Biochemist: A lone phenylalanine sits among the leucines and isoleucines of this site on the RiboL-PSP-HEPN domain-containing protein from an unclassified Collinsella. The target reads: MDTLSLKPQIDLFEQSMSELELLLKSANIFEQIGDRELNPSPDDILSKTAKGISFVFLFSAYEQLLKGTVRAVLETANSYRGKLKNMQDGFIAAALNSSFRSYADAANVKTKICNVKGVRSLLDSYVRDLKFTDYFPDDGSYMKSTQVRTICNLFDLGDPAPILGRAWSHIDDFQDKRNAIAHGSVLPSTIGENYSALDIETFYTGWRDGWVAFAEHTEKESLNPRFWTRR

The starting design, an 88-residue minibinder, reads: SLPIFESLFQIYIEFSERRPDDPEAVVEMQKLLARLLLYMKEKGLLDNVSEEDVIEALKKMEKKASEKQKPVIRDAIELARKIFKAAQ

The predicted pose of the binder on its target:
Amino acid sequence: MDTLSLKPQIDLFEQSMSELELLLKSANIFEQIGDRELNPSPDDILSKTAKGISFVFLFSAYEQLLKGTVRAVLETANSYRGKLKNMQDGFIAAALNSSFRSYADAANVKTKICNVKGVRSLLDSYVRDLKFTDYFPDDGSYMKSTQVRTICNLFDLGDPAPILGRAWSHIDDFQDKRNAIAHGSVLPSTIGENYSALDIETFYTGWRDGWVAFAEHTEKESLNPRFWTRR
Amino acid sequence: SLPIFESLFQIYIEFSERRPDDPEAVVEMQKLLARLLLYMKEKGLLDNVSEEDVIEALKKMEKKASEKQKPVIRDAIELARKIFKAAQ
Repeated sequence: MDTLSLKPQIDLFEQSMSELELLLKSANIFEQIGDRELNPSPDDILSKTAKGISFVFLFSAYEQLLKGTVRAVLETANSYRGKLKNMQDGFIAAALNSSFRSYADAANVKTKICNVKGVRSLLDSYVRDLKFTDYFPDDGSYMKSTQVRTICNLFDLGDPAPILGRAWSHIDDFQDKRNAIAHGSVLPSTIGENYSALDIETFYTGWRDGWVAFAEHTEKESLNPRFWTRR
Repeated sequence: SLPIFESLFQIYIEFSERRPDDPEAVVEMQKLLARLLLYMKEKGLLDNVSEEDVIEALKKMEKKASEKQKPVIRDAIELARKIFKAAQ
């Protein structure tokens, strides 16, 4: 069975975060700590816009990391050469989700019985074609802290709150701000005017550290064979 | 640099798509995005990103887009051209 590596996902996340840092420095947000009067923003509306956009970028980087992490876990699980029934429940659930949807949609008992035979066949077959679409619907749904908790429960990653630290408390709020901007309810500058440079730096630092720690925690947990298989 | 452009234009595309009845709000979003990108270019943060790189990325997004999104992405391409022209 292959070893899980999240280095590509972490590298992409850190690159995205570094680009946001460069944006915030160019708007004099990060460089204003302790010396704001000597380094004024050249355009107040630009500073507010950059602050507002930072929430959207923080959310996008997180979405990419979390989806990439789940995708990498499932792709690594596809390297298991045993039967699906021998895997932990999260992988069984991922593999059987379309079968359960078909069962729920079936019009009659005969079709439901055929679906049950399909489930039994899948459990006795080798692992293949694991998909995580049902944990992250393609219909434009947004990810909340409850979805993060659900993923942690499915893959036995433990409580996400102490791992994410400060980032945990901001997931729903950053999603709400992203949604408000993307849905056209508010301009980024209107959100940004409510936050100091220190607020944004605190959000940035906590977000970066928390999500890297989450990905590293997932890698560490995956070193245990019981992450993948029951025994 | 290119991922930050993609994120900013994705936000613009989603904002524009969801506000068909408020064109003034879309124009304000365009102005704010253009000012932010011009500011970044003046500070040298976009030195590794060409107009052609941005246009190519947006055209890739257009290929994947729904028919409803394609006109909005074409408008985003024109906005990108205006931004890079104004930065000369």

Structural biologist: The structures and the direction of each binding change are computed, with no measurement to confirm them.

Biochemist: How does M29H, in the binder's second helix, affect complex formation?

Structural biologist: The starting design has no reliable placement on the target, so M29's partners are unknown. Complex formation is predicted to be disfavoured. The variant is also unplaced, so contacts can't explain why.

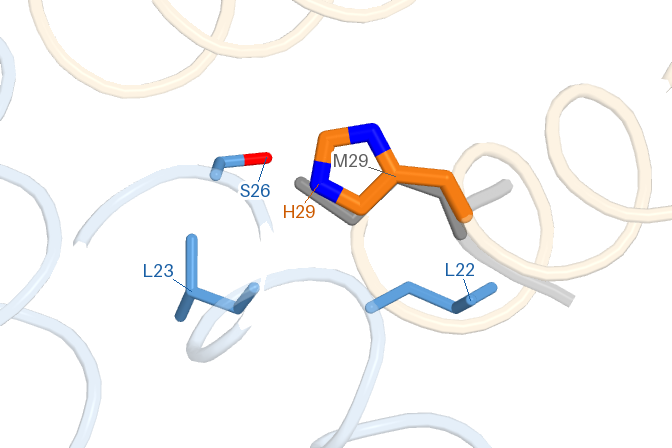
M29H near target L22, L23 and S26, with the old binder overlaid on the new pose, the old side chain gray, the new one orange and target residues blue. Here and below, any dashes link polar atoms that lie close in one sampled model; the text follows the consensus of the predictions, so the two can differ.

Biochemist: I'm worried L45Q might wreck binding. Should I be?

Structural biologist: This loop leucine has no assignable partners, and no, predicted binding stays about the same. The pose remains uncertain, and the mutation isn't kept.

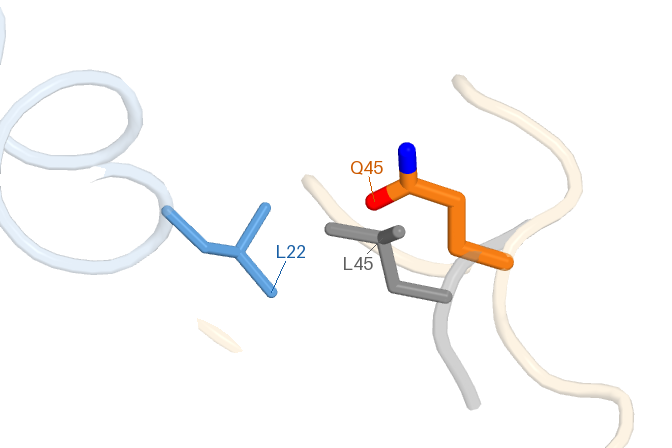
L45Q near target L22, with the old binder overlaid on the new pose.

Biochemist: What happens if we go with I4Q?

Structural biologist: I4 is in the first helix, its contacts unresolved. Predicted binding gets weaker. Losing a hydrophobic side chain may matter, but there's no dependable pose to check.

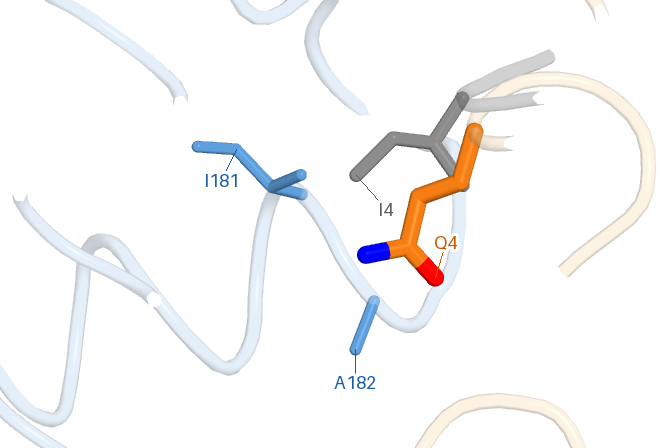
I4Q near target I181 and A182, with the old binder overlaid on the new pose.

Biochemist: What happens to affinity when L32K is introduced?

Structural biologist: L32 is in the second helix, with no known partners. Computed affinity falls. The binder remains unplaced, so a penalty for swapping leucine for a charge is only a guess.

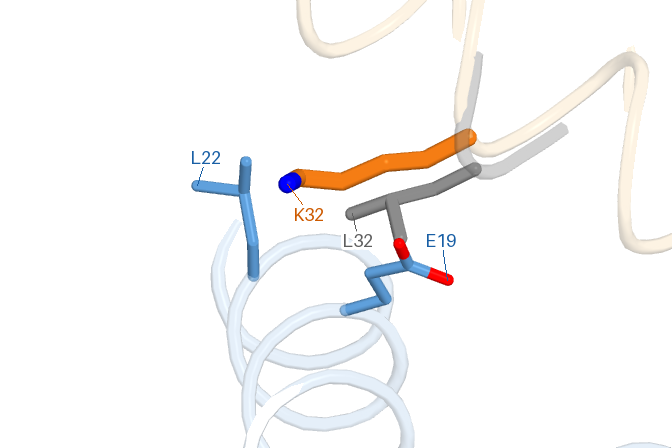
L32K near target E19 and L22, overlaid on the new pose.

Biochemist: Is P3A likely to gain or lose affinity?

Structural biologist: P3 lies early in the first helix, its contacts unknown. The variant is predicted to lose affinity, and its uncertain pose offers no reason.

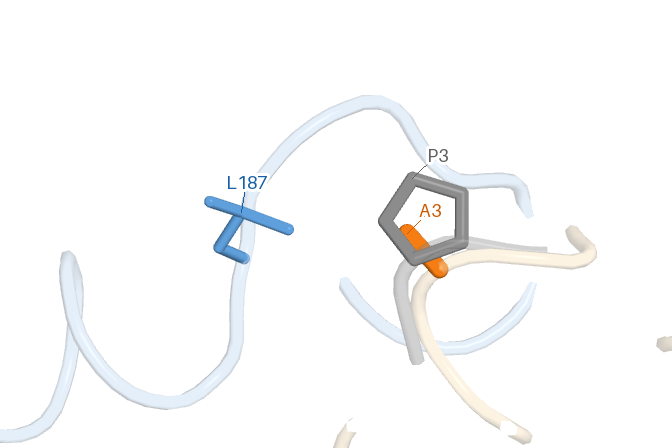
P3A near target L187, overlaid on the new pose.

Biochemist: What's the prediction for complex formation with R19N?

Structural biologist: I can't say what this loop arginine touches. Complex formation is predicted to be essentially unaffected, and the pose stays unsettled.

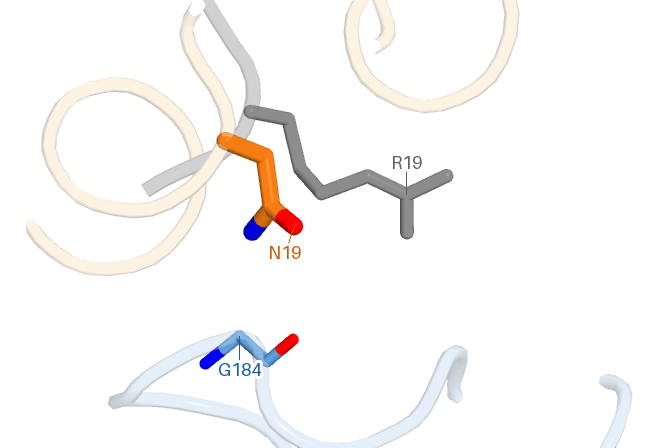
R19N near target G184, overlaid on the new pose.

Biochemist: Should I worry about L32S?

Structural biologist: That leucine's partners are still unresolved, but yes, binding is predicted to worsen. There's no trustworthy pose, though serine and lysine together suggest a need for hydrophobic bulk.

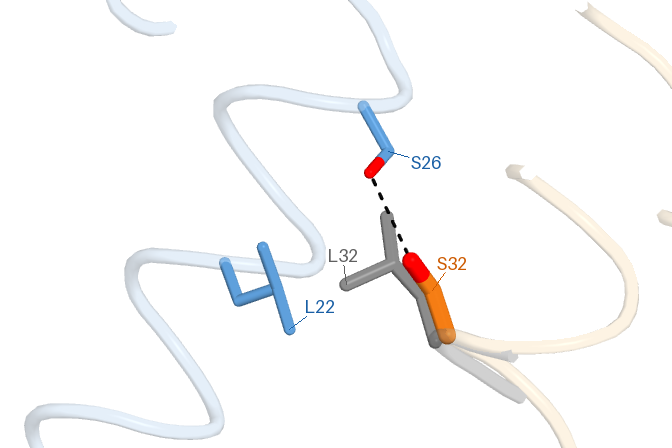
L32S near target L22 and S26, overlaid on the new pose.

Biochemist: And if we go with R35N?

Structural biologist: R35 is on the second helix, with no contacts established. Modelled binding weakens, with no firm pose to explain it. The starting design remains the running best.

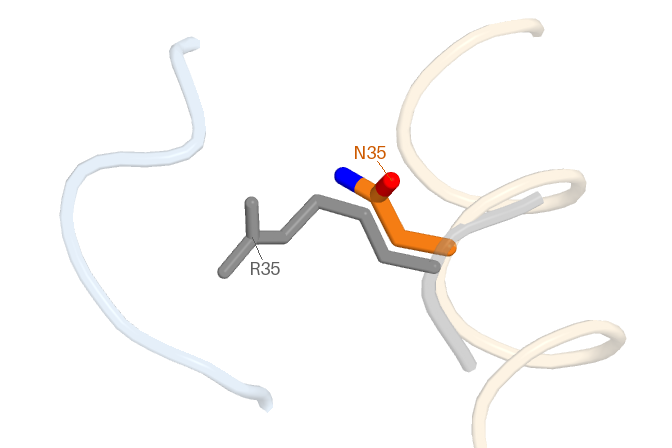
R35N overlaid on the new pose, with no target residue close enough to draw.

Biochemist: What does F15E do to affinity?

Structural biologist: F15 is a first-helix aromatic with undetermined partners. Predicted affinity falls. Either losing the ring or adding a charge could be responsible, and the uncertain pose can't distinguish them.

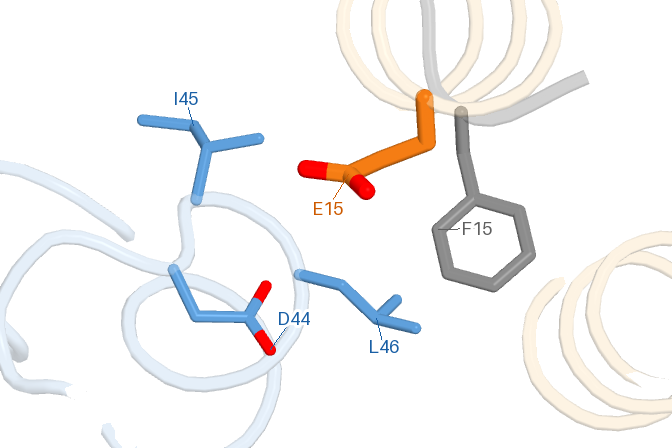
F15E near target D44, I45 and L46, overlaid on the new pose.

Biochemist: Would P3N gain or lose affinity?

Structural biologist: Again the proline has no assignable contacts. A gain is predicted, and this becomes the running best. The binder now takes a definite pose, with its N3 just grazing target Q15 and E19. Such light contact explains little. Since alanine fares worse, removing proline seems insufficient; perhaps asparagine suits the beginning of this helix.

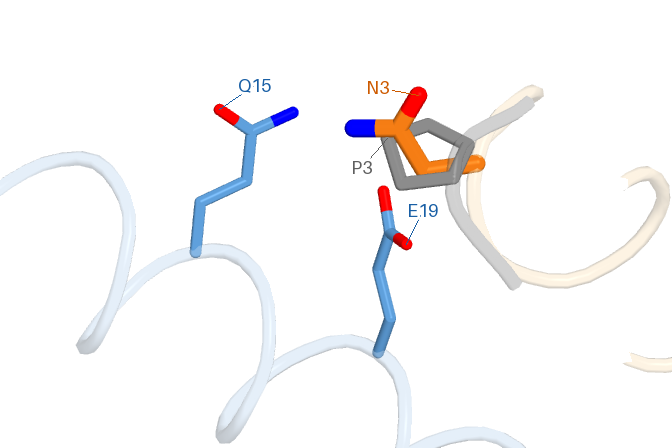
P3N with target Q15 and E19.

Biochemist: With that carried forward, how does Y39L affect complex formation?

Structural biologist: Y39, on the second helix, rests against target L22, K25 and S26. Complex formation is predicted to be disfavoured, and the pose becomes uncertain again. Leucine probably can't cover the patch as the broad ring does, so tyrosine stays.

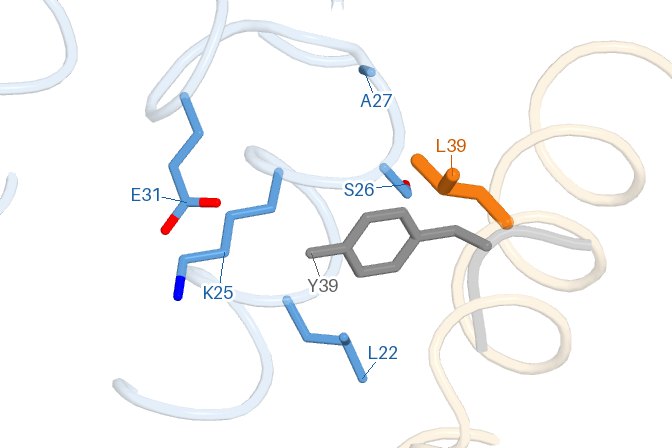
Y39L overlaid on the earlier design's pose, with target L22, K25, S26, A27 and E31.

Biochemist: Might F15Q wreck binding?

Structural biologist: The binder's F15 lies against target I181, G184 and P188. No, predicted binding improves greatly, giving a new running best. Binder Q15 hydrogen-bonds to the backbone of target I181 and V186. Binder R18 also moves its hydrogen bond from the backbone of target A182 to that of H183, and meets G184. This helix end and loop probably suit a neutral amide, which can donate hydrogen bonds as well as accept them. Glutamate's carboxylate can only accept, although that step lacks P3N.

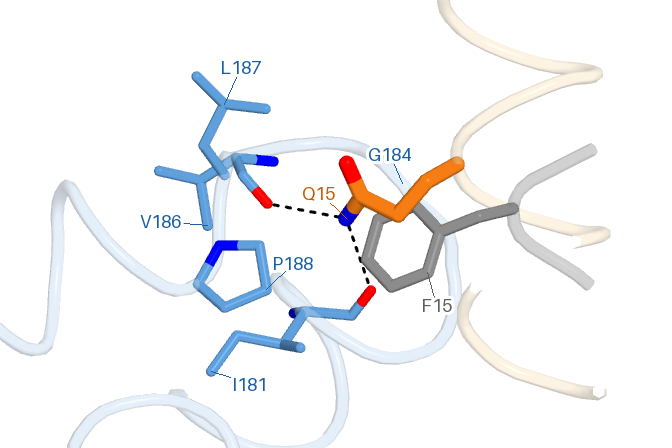
F15Q with target I181, G184, V186, L187 and P188.

Biochemist: What happens to affinity when I4M is added?

Structural biologist: I4 touches target E19, L23 and F57, the phenylalanine you mention. Computed affinity rises, and the mutation joins the running best. M4 keeps target E19 and F57, while both it and binder L8 are now off target L23. Binder Q15 gains contact with target G184, and binder E28 hydrogen-bonds to the backbone of target S189. Flexible methionine may let the helices settle while staying hydrophobic, unlike glutamine.

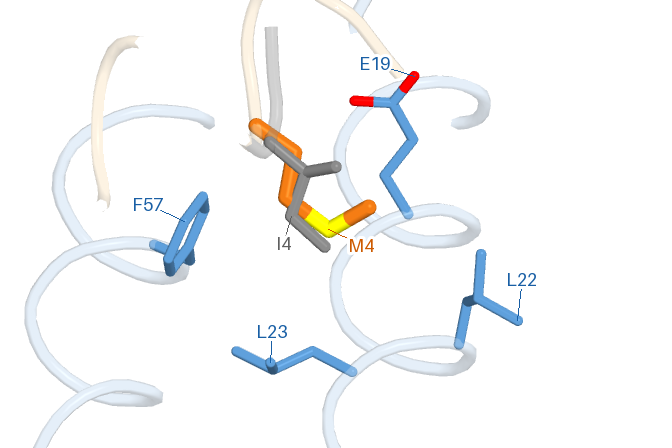
I4M with target E19, L22, L23 and F57.

Biochemist: Is L32V likely to gain or lose?

Structural biologist: L32 now nestles among target L23, L46, T49, A50 and I53. A large loss of affinity is predicted, so leucine stays. Valine reaches only L46 and T49. Binder I11 loses target I53, and the hydrogen bonds from binder R19 to target S185 and binder E28 to target T49 disappear, though binder Q15 picks up target P188. Hydrophobicity alone seems insufficient: the pocket probably needs leucine's reach.

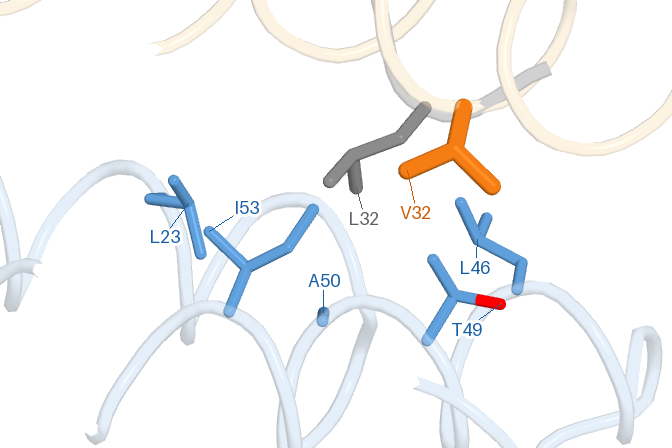
L32V with target L23, L46, T49, A50 and I53.

Biochemist: What's predicted for Y39L on the present running best?

Structural biologist: The tyrosine still covers target L22, K25 and S26. Complex formation is predicted to be strongly disfavoured, so the mutation is dropped. Leucine finds no lasting contact, and the binder shifts. Its S1 gains a hydrogen bond to target E19 and its I11 meets target I181, but its E28 loses target T49, L187 and S189. The ring may help hold the whole binder in register.

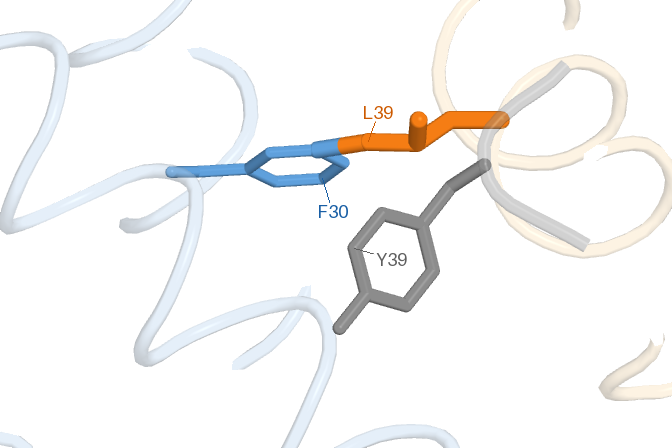
Y39L near target F30, with the old binder overlaid on the new pose.

Biochemist: Should R19H worry me?

Structural biologist: R19 hydrogen-bonds to the backbone of target S185 and leans on L187. No, it seems to leave predicted binding alone. Histidine bonds to the backbone of target G184 instead, and binder Q15 gains target L187. Together with the asparagine result, that suggests a tolerant position. Arginine stays.

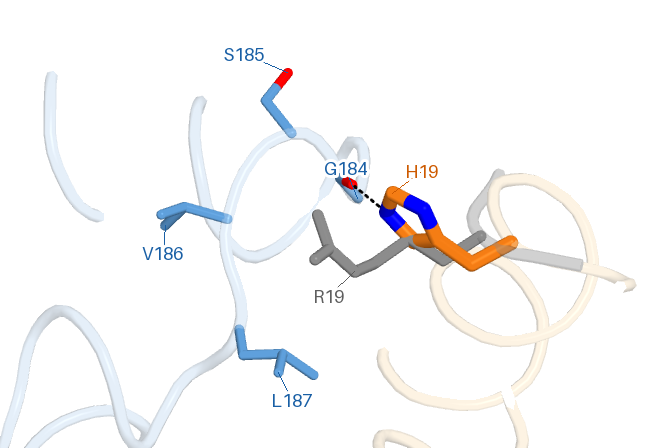
R19H with target G184, S185, V186 and L187.

Biochemist: Which design is best overall?

Structural biologist: P3N+I4M+F15Q, predicted to bind far better than the start, with a confidently modelled interface: SLNMFESLFQIYIEQSERRPDDPEAVVEMQKLLARLLLYMKEKGLLDNVSEEDVIEALKKMEKKASEKQKPVIRDAIELARKIFKAAQ

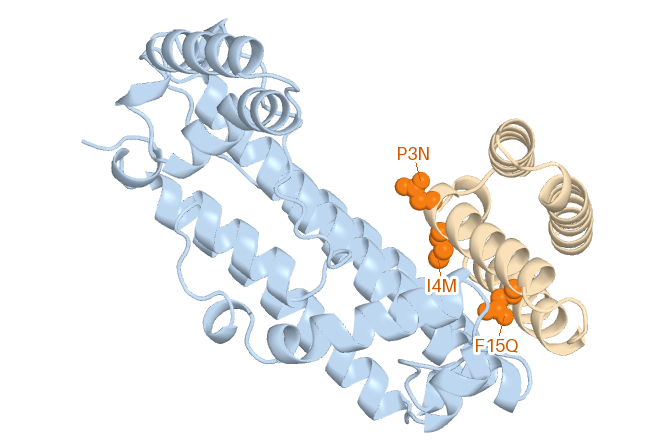
The final complex, target pale blue and binder pale orange, with the P3N+I4M+F15Q side chains as orange spheres.

Biochemist: So what does this target want from a binder?

Structural biologist: The predictions favour hydrophobic side chains against its helices: leucine at binder position 32 in the pocket between target L23, L46 and I53, tyrosine at 39 over target L22, K25 and S26, and methionine at 4 beside target F57. Binder L8, I11, M29 and L36 extend that surface.

Around the target's loop, they favour hydrogen bonds to the backbone, above all from glutamine at binder position 15. Binder E28 also bonds to target T49 and S189, though no mutation tests it. Asparagine is favoured at binder position 3, for unclear reasons, and arginine at 35, where it reaches the backbone of target S26. Binder position 19 looks forgiving.

They argue against shortening the binder's L32 or making it polar, trading its Y39 for leucine, or introducing alanine at 3, glutamine at 4, glutamate at 15, histidine at 29 or asparagine at 35.